# Mutating a minibinder against a ferric uptake regulation protein

The target is a ferric uptake regulation protein from Planctomycetia.

Target sequence: MKKPSPQDSEYSVGWAKGLLKSVGLRSTAARVAVMQRLALAGQPVSHAEVVEQLRDFGFDQSTVFRCLGELADAGLVSRLDLGDQVRRFELRSGHGESEMEHPHFMCVDCGKVSCLEDFTFSLSPSRGPRRSKLGEITEVLLKGHCGACLGVG

Starting minibinder: MESEAEREARVRELMRRMFEEMGGFLNFEELREEARDDPDDPDNQEFLRALERMRRRAERLLQ

In silico complex, binder last:
Amino acid sequence: MKKPSPQDSEYSVGWAKGLLKSVGLRSTAARVAVMQRLALAGQPVSHAEVVEQLRDFGFDQSTVFRCLGELADAGLVSRLDLGDQVRRFELRSGHGESEMEHPHFMCVDCGKVSCLEDFTFSLSPSRGPRRSKLGEITEVLLKGHCGACLGVG
Amino acid sequence: MESEAEREARVRELMRRMFEEMGGFLNFEELREEARDDPDDPDNQEFLRALERMRRRAERLLQ
Repeated sequence: MKKPSPQDSEYSVGWAKGLLKSVGLRSTAARVAVMQRLALAGQPVSHAEVVEQLRDFGFDQSTVFRCLGELADAGLVSRLDLGDQVRRFELRSGHGESEMEHPHFMCVDCGKVSCLEDFTFSLSPSRGPRRSKLGEITEVLLKGHCGACLGVG
Repeated sequence: MESEAEREARVRELMRRMFEEMGGFLNFEELREEARDDPDDPDNQEFLRALERMRRRAERLLQ
């Protein structure tokens, strides 16, 4: 049974086309597919993960690399370096600029990365004299053991 | 013998199922229409060629 409702498809082709137009990019099947893949991922994903999901649909590795670069340069996608030498990509939420990028959590046991959109982050100085001048924080990454890995014996 | 239109509908339905099985999040019909709106774009041409290969595979499966 088919369910063809644009209002039920939050991440539709029309949604992607509107965002692409808003930043001055022409819509292509590749750009739309990459945006949809990122929007539905639920977590930041690597080039390799996007390529694996899209290659069988006719989007080869070079096409995906170009699309991710173009989308990131246009401000629709964030590039994330999470300290494991694997660059990841994530769709920017909303118009993006009224909010600081949310923190991310990486489990050091299983490698899973989570978006902590339900958290806020603050940094307070410790007591004593300031030893460094902290500027603008652009990314926050927390590393630890996820709940699933902590429960496994 | 089914009509040419009926056979094409069966081929397109099989392609939709193959497309859905591979990813599940992409709408086959909408992406094809998107690529056909700007067929001069090399990435759209690449995708349309891949769809043609899938179409030919679907036709062989329906023989």

Every structure here is a computer model, and every effect on binding was predicted from those models rather than measured.

## 1. E34M and A35G

The first mutant combined E34M and A35G in the binder's second helix, and was predicted to impair binding. E34 had formed a salt bridge with target K17 and a hydrogen bond to target S27. Methionine gave these up to lie against the target's S27, T28 and V32. Glycine lost alanine's faint touch on target A29, and binder F47 slipped off target F57. Glycine also tends to destabilize helices, so either mutation could have been responsible.

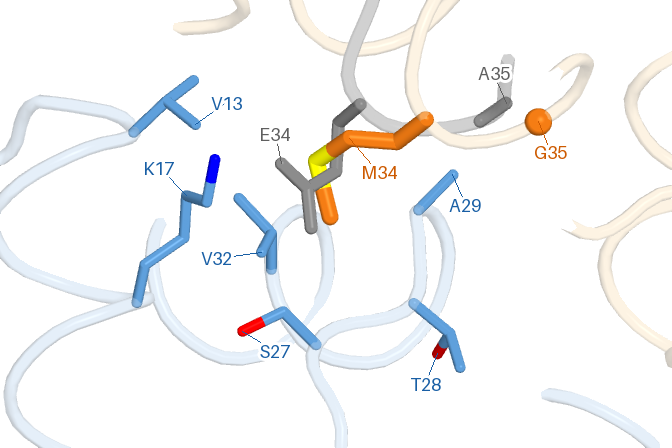
E34M and A35G near target K17, S27, T28 and A29, with old side chains in gray, new ones in orange and target residues in blue. The close-ups each come from a single predicted structure, whose polar contacts are dashed; only those that persist from model to model count as bonds in the text.

## 2. M22F and D43Q

With M22F and D43Q, the modelled interaction got weaker. Phenylalanine in the first helix covered the same target residues as methionine, D56 and F57. In the third helix, glutamine hydrogen-bonded to target T28 and rested against A30 and T63, but could not reproduce D43's salt bridge with target R66. Losing that charge pair is a plausible cause, though it was not tested alone.

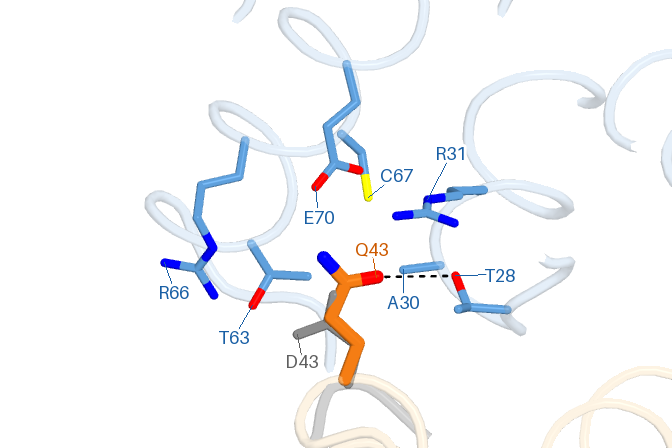
D43Q with target T28, A30, T63 and R66.

## 3. E30M

On its own, E30M was predicted to be very harmful. E30, in the second helix, had leaned on target V13, and the mutant could not be placed reliably on the target. Methionine would seem a natural neighbor for valine, so that contact does not explain the result.

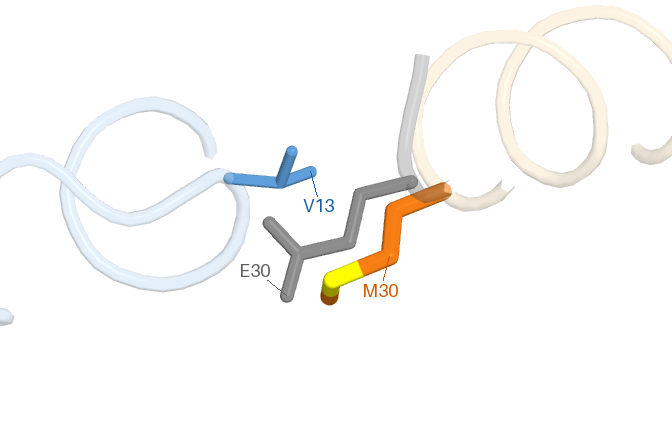
E30M beside target V13.

## 4. L31Q

L31Q made the modelled interface deteriorate sharply. The leucine had reached from the second helix to target A29 and V32, and with glutamine no dependable binding arrangement emerged. These small nonpolar residues probably need a nonpolar partner, since their side chains offer an amide no hydrogen bonds.

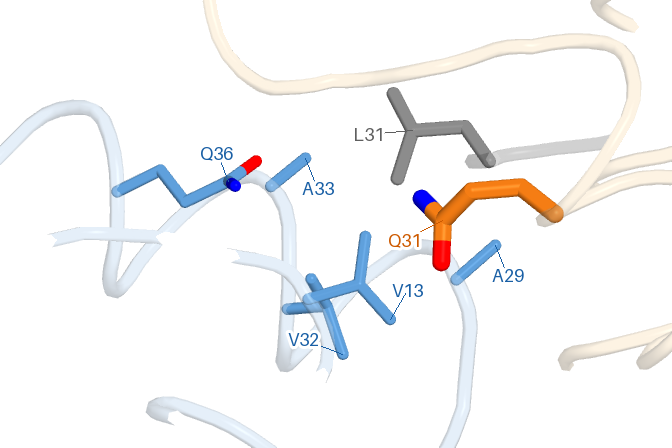
L31Q among target V13, A29, V32 and A33.

## 5. D43I and E46T

Pairing D43I with E46T in the third helix was predicted to impair binding severely. D43 had paired with target R66, while E46 had hydrogen-bonded to target T63 close to the negatively charged D60. The mutant's position was too uncertain to read new contacts. Isoleucine cannot form a salt bridge, and two beta-branched residues may also have strained the helix.

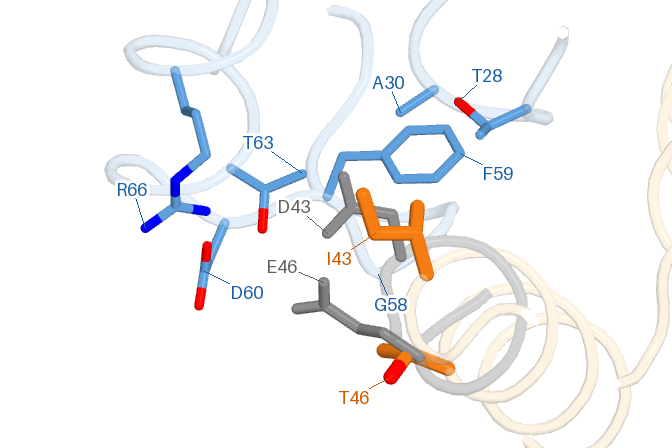
D43I and E46T near target D60, T63 and R66.

## 6. L26P and E46A

Together, L26P and E46A were predicted to be harmless, with no clear gain either. L26, in the loop after the first helix, had nestled against target A33, Q36 and F57, whereas proline made no lasting contact. Alanine at 46 lost the hydrogen bond to target T63 but removed a negative charge near target D60, and binder D43 picked up target A30. Relief of repulsion may have offset the lost packing. The starting sequence remained the working design.

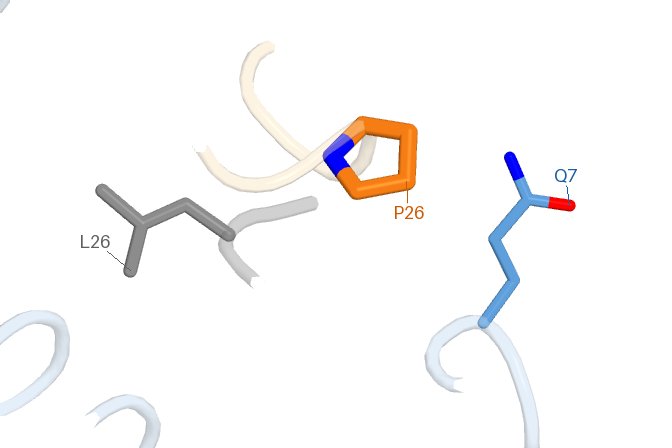
L26P near target Q7, with the old binder laid onto the new pose.

## 7. E30L

The modelled interaction got weaker with E30L. As with methionine, the glutamate's contact with target V13 gave way to a complex too uncertain to interpret. Both replacements were uncharged and hydrophobic, suggesting that the glutamate's charge or polarity mattered, even without a visible salt bridge.

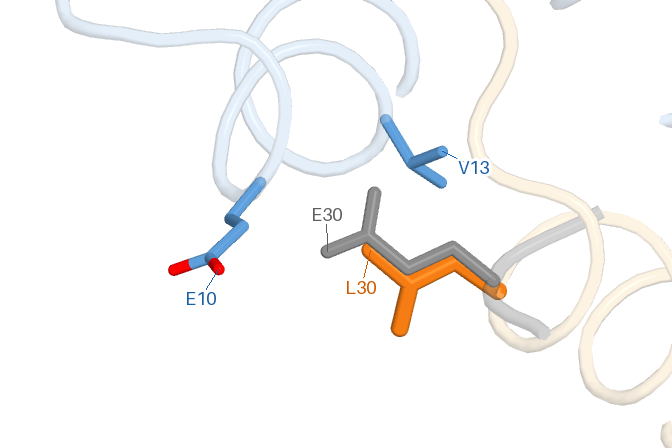
E30L with target E10 and V13.

## 8. D38E and D43Y

D38E and D43Y were predicted to do great harm as a pair. D38, in the loop after the second helix, had formed a salt bridge with target R26, as D43 had with target R66. Glutamate kept the charge on a longer arm, while tyrosine replaced charge with bulk. No trustworthy model of the complex resulted, and the two effects could not be separated.

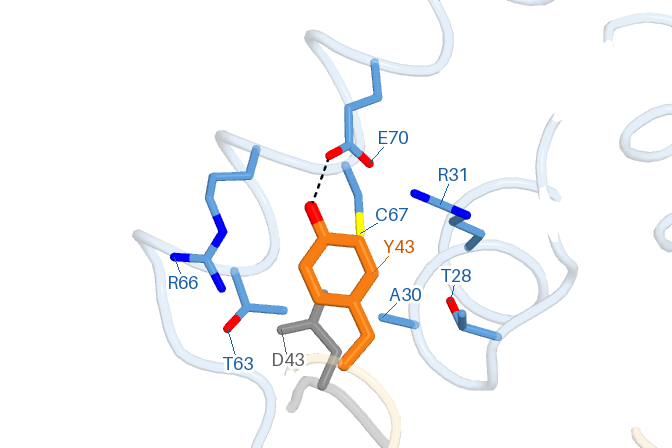
D43Y with target T28, T63, R66 and E70.

## 9. D41Q

The single mutation D41Q was predicted to improve binding. This loop residue left its salt bridge with target R26 and settled against target T28. Binder D43 gained contact with target A30, and binder E46 hydrogen-bonded to the backbone of target D60, although binder F47 lost target F57. Because D38 still paired with R26, a second acid may have been worth less than a neutral side chain fitting against the target's loop. This mutant became the working design.

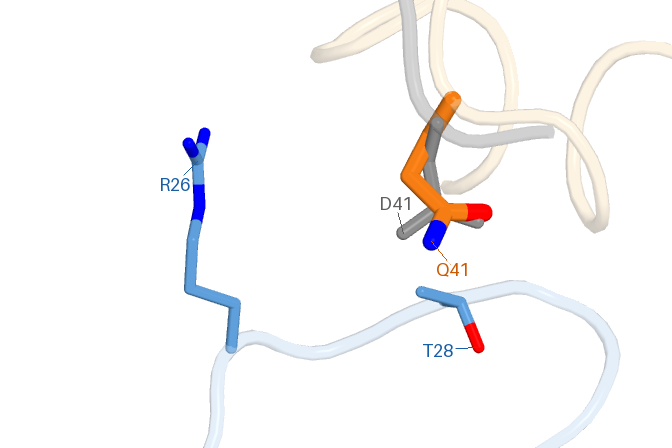
D41Q with target R26 and T28.

## 10. F19W

F19W, in the first helix, was predicted to be harmful. Tryptophan met target F57 just as phenylalanine had, but binder L26 lost its own contact with that ring. The larger side chain may have disturbed a snug hydrophobic cluster without reaching any new partner.

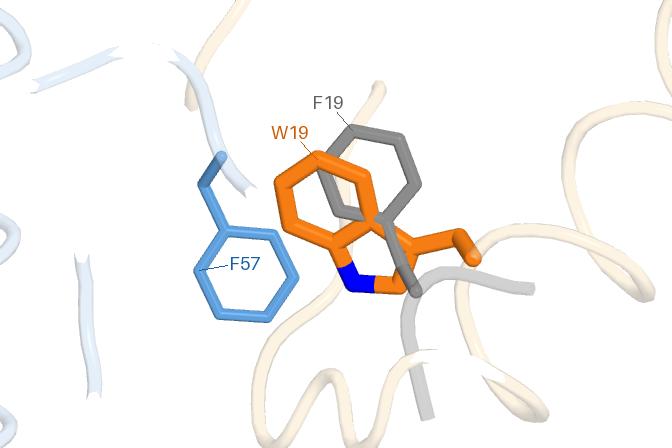
F19W against target F57.

## 11. N44T and A50L

When N44T and A50L were introduced into the third helix, the modelled interface deteriorated badly, leaving no credible placement for the binder. N44 had touched target T28 and hydrogen-bonded to the backbone of target A29, a bond the shorter threonine might not reach. A50 had only grazed target F57 and G58, where leucine may have been too large. Either could explain the loss.

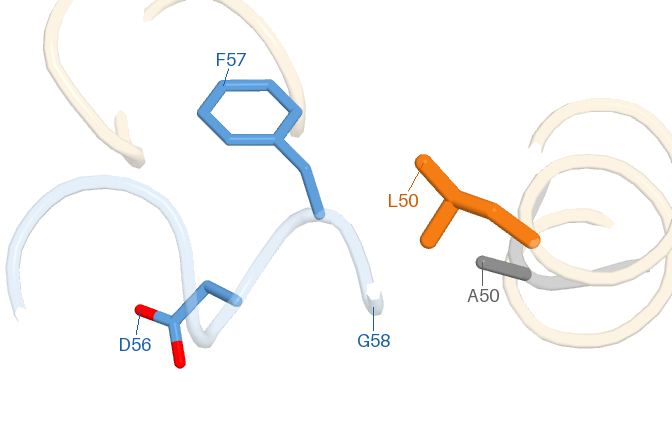
A50L beside target D56, F57 and G58.

## 12. F19Y and D43N

The combination of F19Y and D43N was predicted to impair binding heavily, and its docking was unreliable. Tyrosine added a hydroxyl to the ring that had contacted target F57. Asparagine kept aspartate's shape but removed the charge that paired with target R66. Both changes look conservative, yet either could have upset the local chemistry.

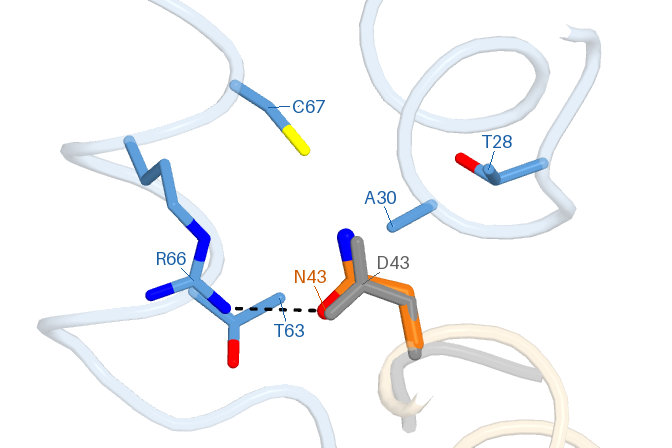
D43N near target A30, T63 and R66.

## 13. L31K and E34R

With L31K and E34R in the second helix, the modelled interaction got much weaker. No convincing complex formed, so the explanation rests on the old contacts. Lysine put a charge where leucine had met the nonpolar target V32. Arginine replaced the acidic partner of target K17 with a positive charge likely to repel it.

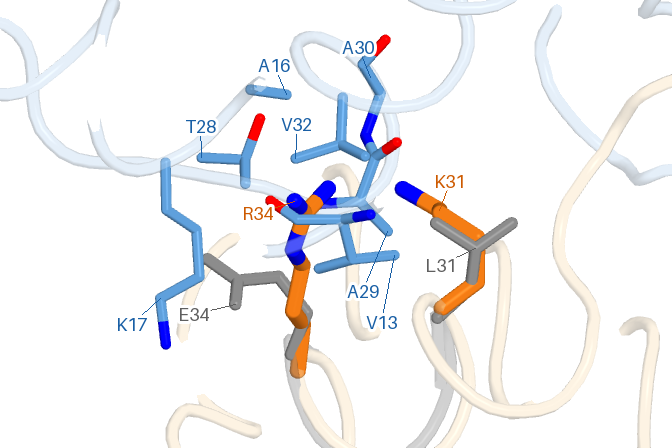
L31K and E34R near target K17, A29 and V32, with the mutant laid onto the earlier design's pose.

## 14. E34L and M54L

E34L together with M54L was predicted to be helpful. Leucine at 34 surrendered the salt bridge to target K17 and the hydrogen bond to S27, but fitted against both residues and T28. In the third helix, M54 had only brushed target D56, and its replacement made no persistent contact. Binder E46 also came to rest on target T63.

Position 34 is the likelier contributor, though it was not isolated. The methionine tried there had not stayed against K17 and had come with A35G, so hydrophobicity alone was no guarantee. Both leucines joined the working design.

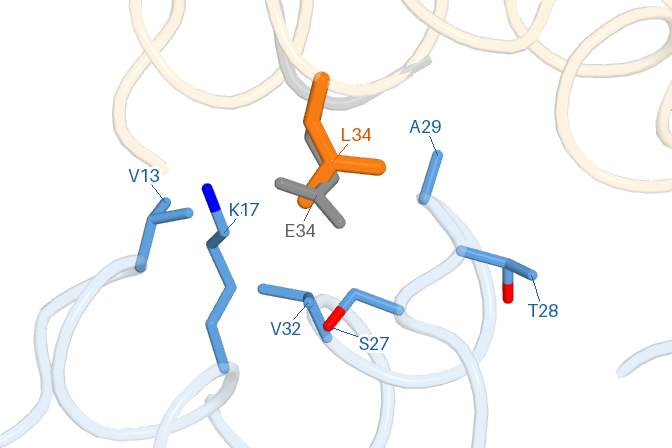
E34L among target K17, S27, T28 and V32.

## 15. E20D and A35I

The modelled interface deteriorated with E20D and A35I. Aspartate in the first helix just reached target Q7, where glutamate had had no regular partner. Isoleucine skimmed target A29 as alanine had, and binder L34 added target V32. These contacts do not account for the decline, although both new residues favor helices less than those they replaced.

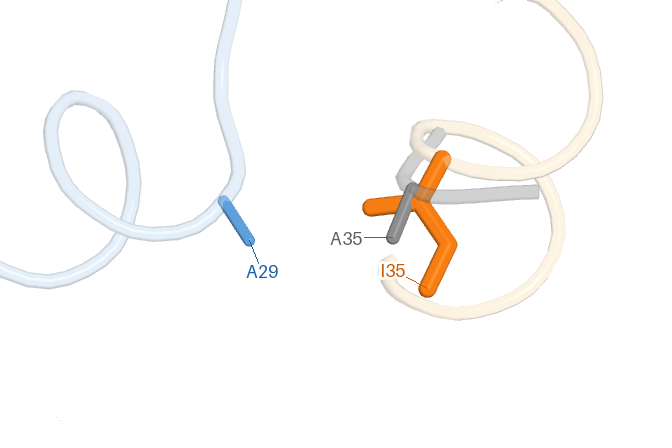
A35I beside target A29.

## 16. L34T and D43Y

The mutant carrying L34T and D43Y was predicted to impair binding greatly. Threonine kept leucine's target neighbors and added a hydrogen bond to K17. Tyrosine spread across the target's T28, A30, T63, R66, C67 and E70, hydrogen-bonding to R66 and E70, but the salt bridge with R66 was gone. The wider footprint apparently could not make up for the lost charge pair, the smaller side chain at 34, or both.

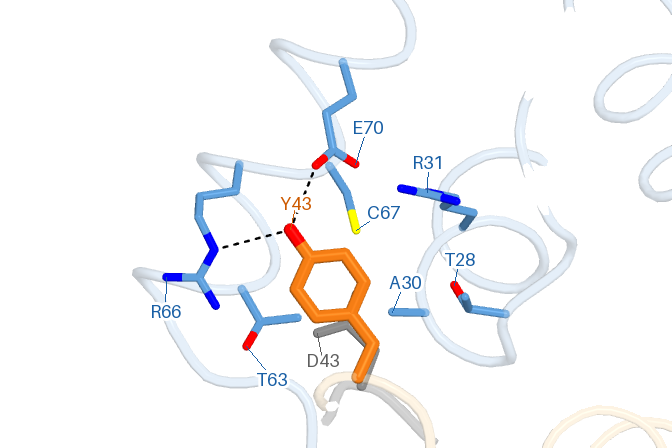
D43Y with target T63, R66, C67 and E70.

## 17. G24T and D38W

G24T plus D38W, both in loops, made the modelled interaction far weaker and left the binder's placement unresolved. G24 had had no stable contact with the target, but glycine can allow turns that threonine resists. Tryptophan removed the acid that paired with target R26. Loop shape and lost charge are both possible causes.

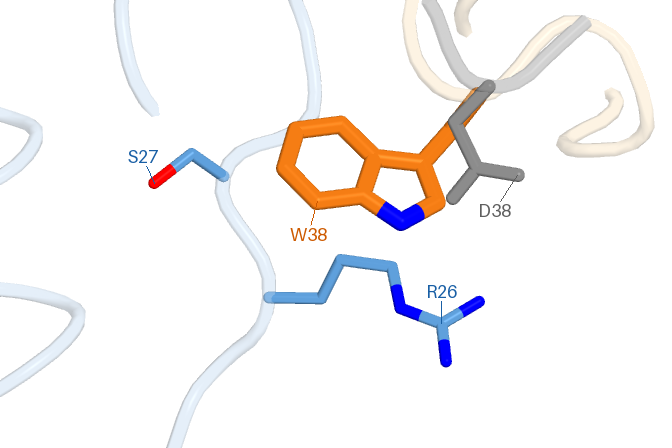
D38W near target R26 and S27.

## 18. N27D and E46A

With N27D and E46A, the modelled interface improved. Loop residue 27 stayed marginal, brushing target V13 and no longer Q36. Alanine at 46 gave up glutamate's packing and its hydrogen bonds to target T63 and the D60 backbone, but also ended the like-charge encounter with D60. Binder F47 regained target F57, and binder A50 now sat against it too.

A small neutral residue may have let the third helix settle onto this loop. That would fit the earlier result in which E46A accompanied L26P at no net cost, but N27D may share the credit. Both mutations were carried forward.

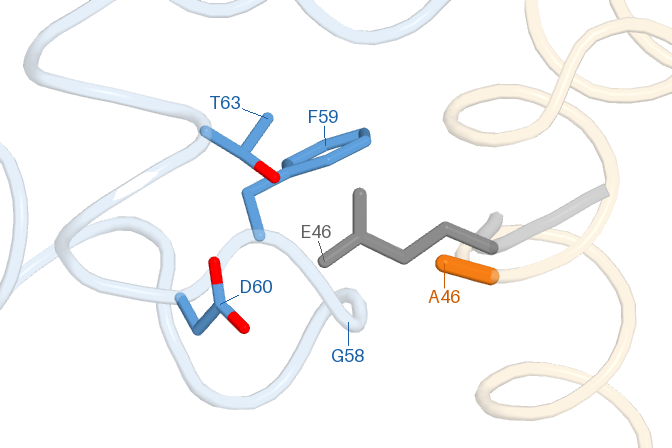
E46A near target G58, F59, D60 and T63.

## 19. E30L

Tried on this updated working design, E30L was again predicted to be harmful. This time the complex could be interpreted, and leucine lay against target V13 just as glutamate had. Keeping the contact was not enough, which suggests that the glutamate contributed something else, perhaps longer-range electrostatics or a better match to water.

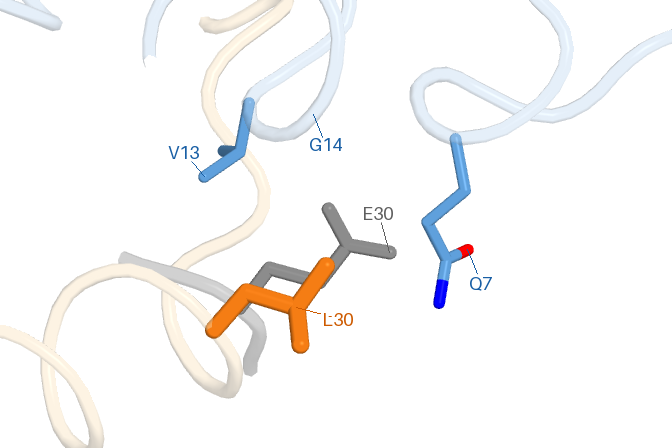
E30L with target Q7, V13 and G14.

## What this target wants from a binder

The best design was mutant 18, carrying N27D, E34L, D41Q, E46A and M54L. It was predicted to bind far better than the starting design, with a confidently modelled interface.

Final sequence: MESEAEREARVRELMRRMFEEMGGFLDFEELRELARDDPDQPDNQAFLRALERLRRRAERLLQ

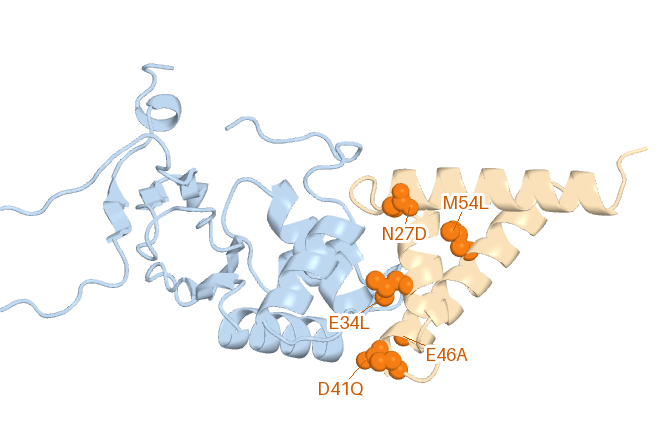
The final complex, with the target in pale blue, the binder in pale orange and side chains that differ from the start as orange spheres.

The predictions favor a hydrophobic center around target F57, supplied by binder F19, M22, L26, F47 and A50, with phenylalanine preferred over tryptophan at 19. Binder F25, never mutated, covered target Q36, R37, L40 and L54. Along the second helix, the models favor leucine at 31 against target A29 and V32, and leucine at 34 against target K17, S27 and T28.

Around that center, they favor binder D38 for target R26, D43 for target R66, and N44 for the backbone of target A29. Every mutant that changed one of these was predicted to bind worse, although each carried a second mutation. Single mutations give firmer support for neutral glutamine at 41 beside target T28 and for keeping glutamate at 30. At 46, near target D60, the predictions lean toward alanine.

They argue against polar or charged residues at 31, hydrophobic replacements at 30 and, less directly, a positive charge facing target K17 or extra bulk at 43 and 50. Additional contacts did not by themselves improve predicted binding.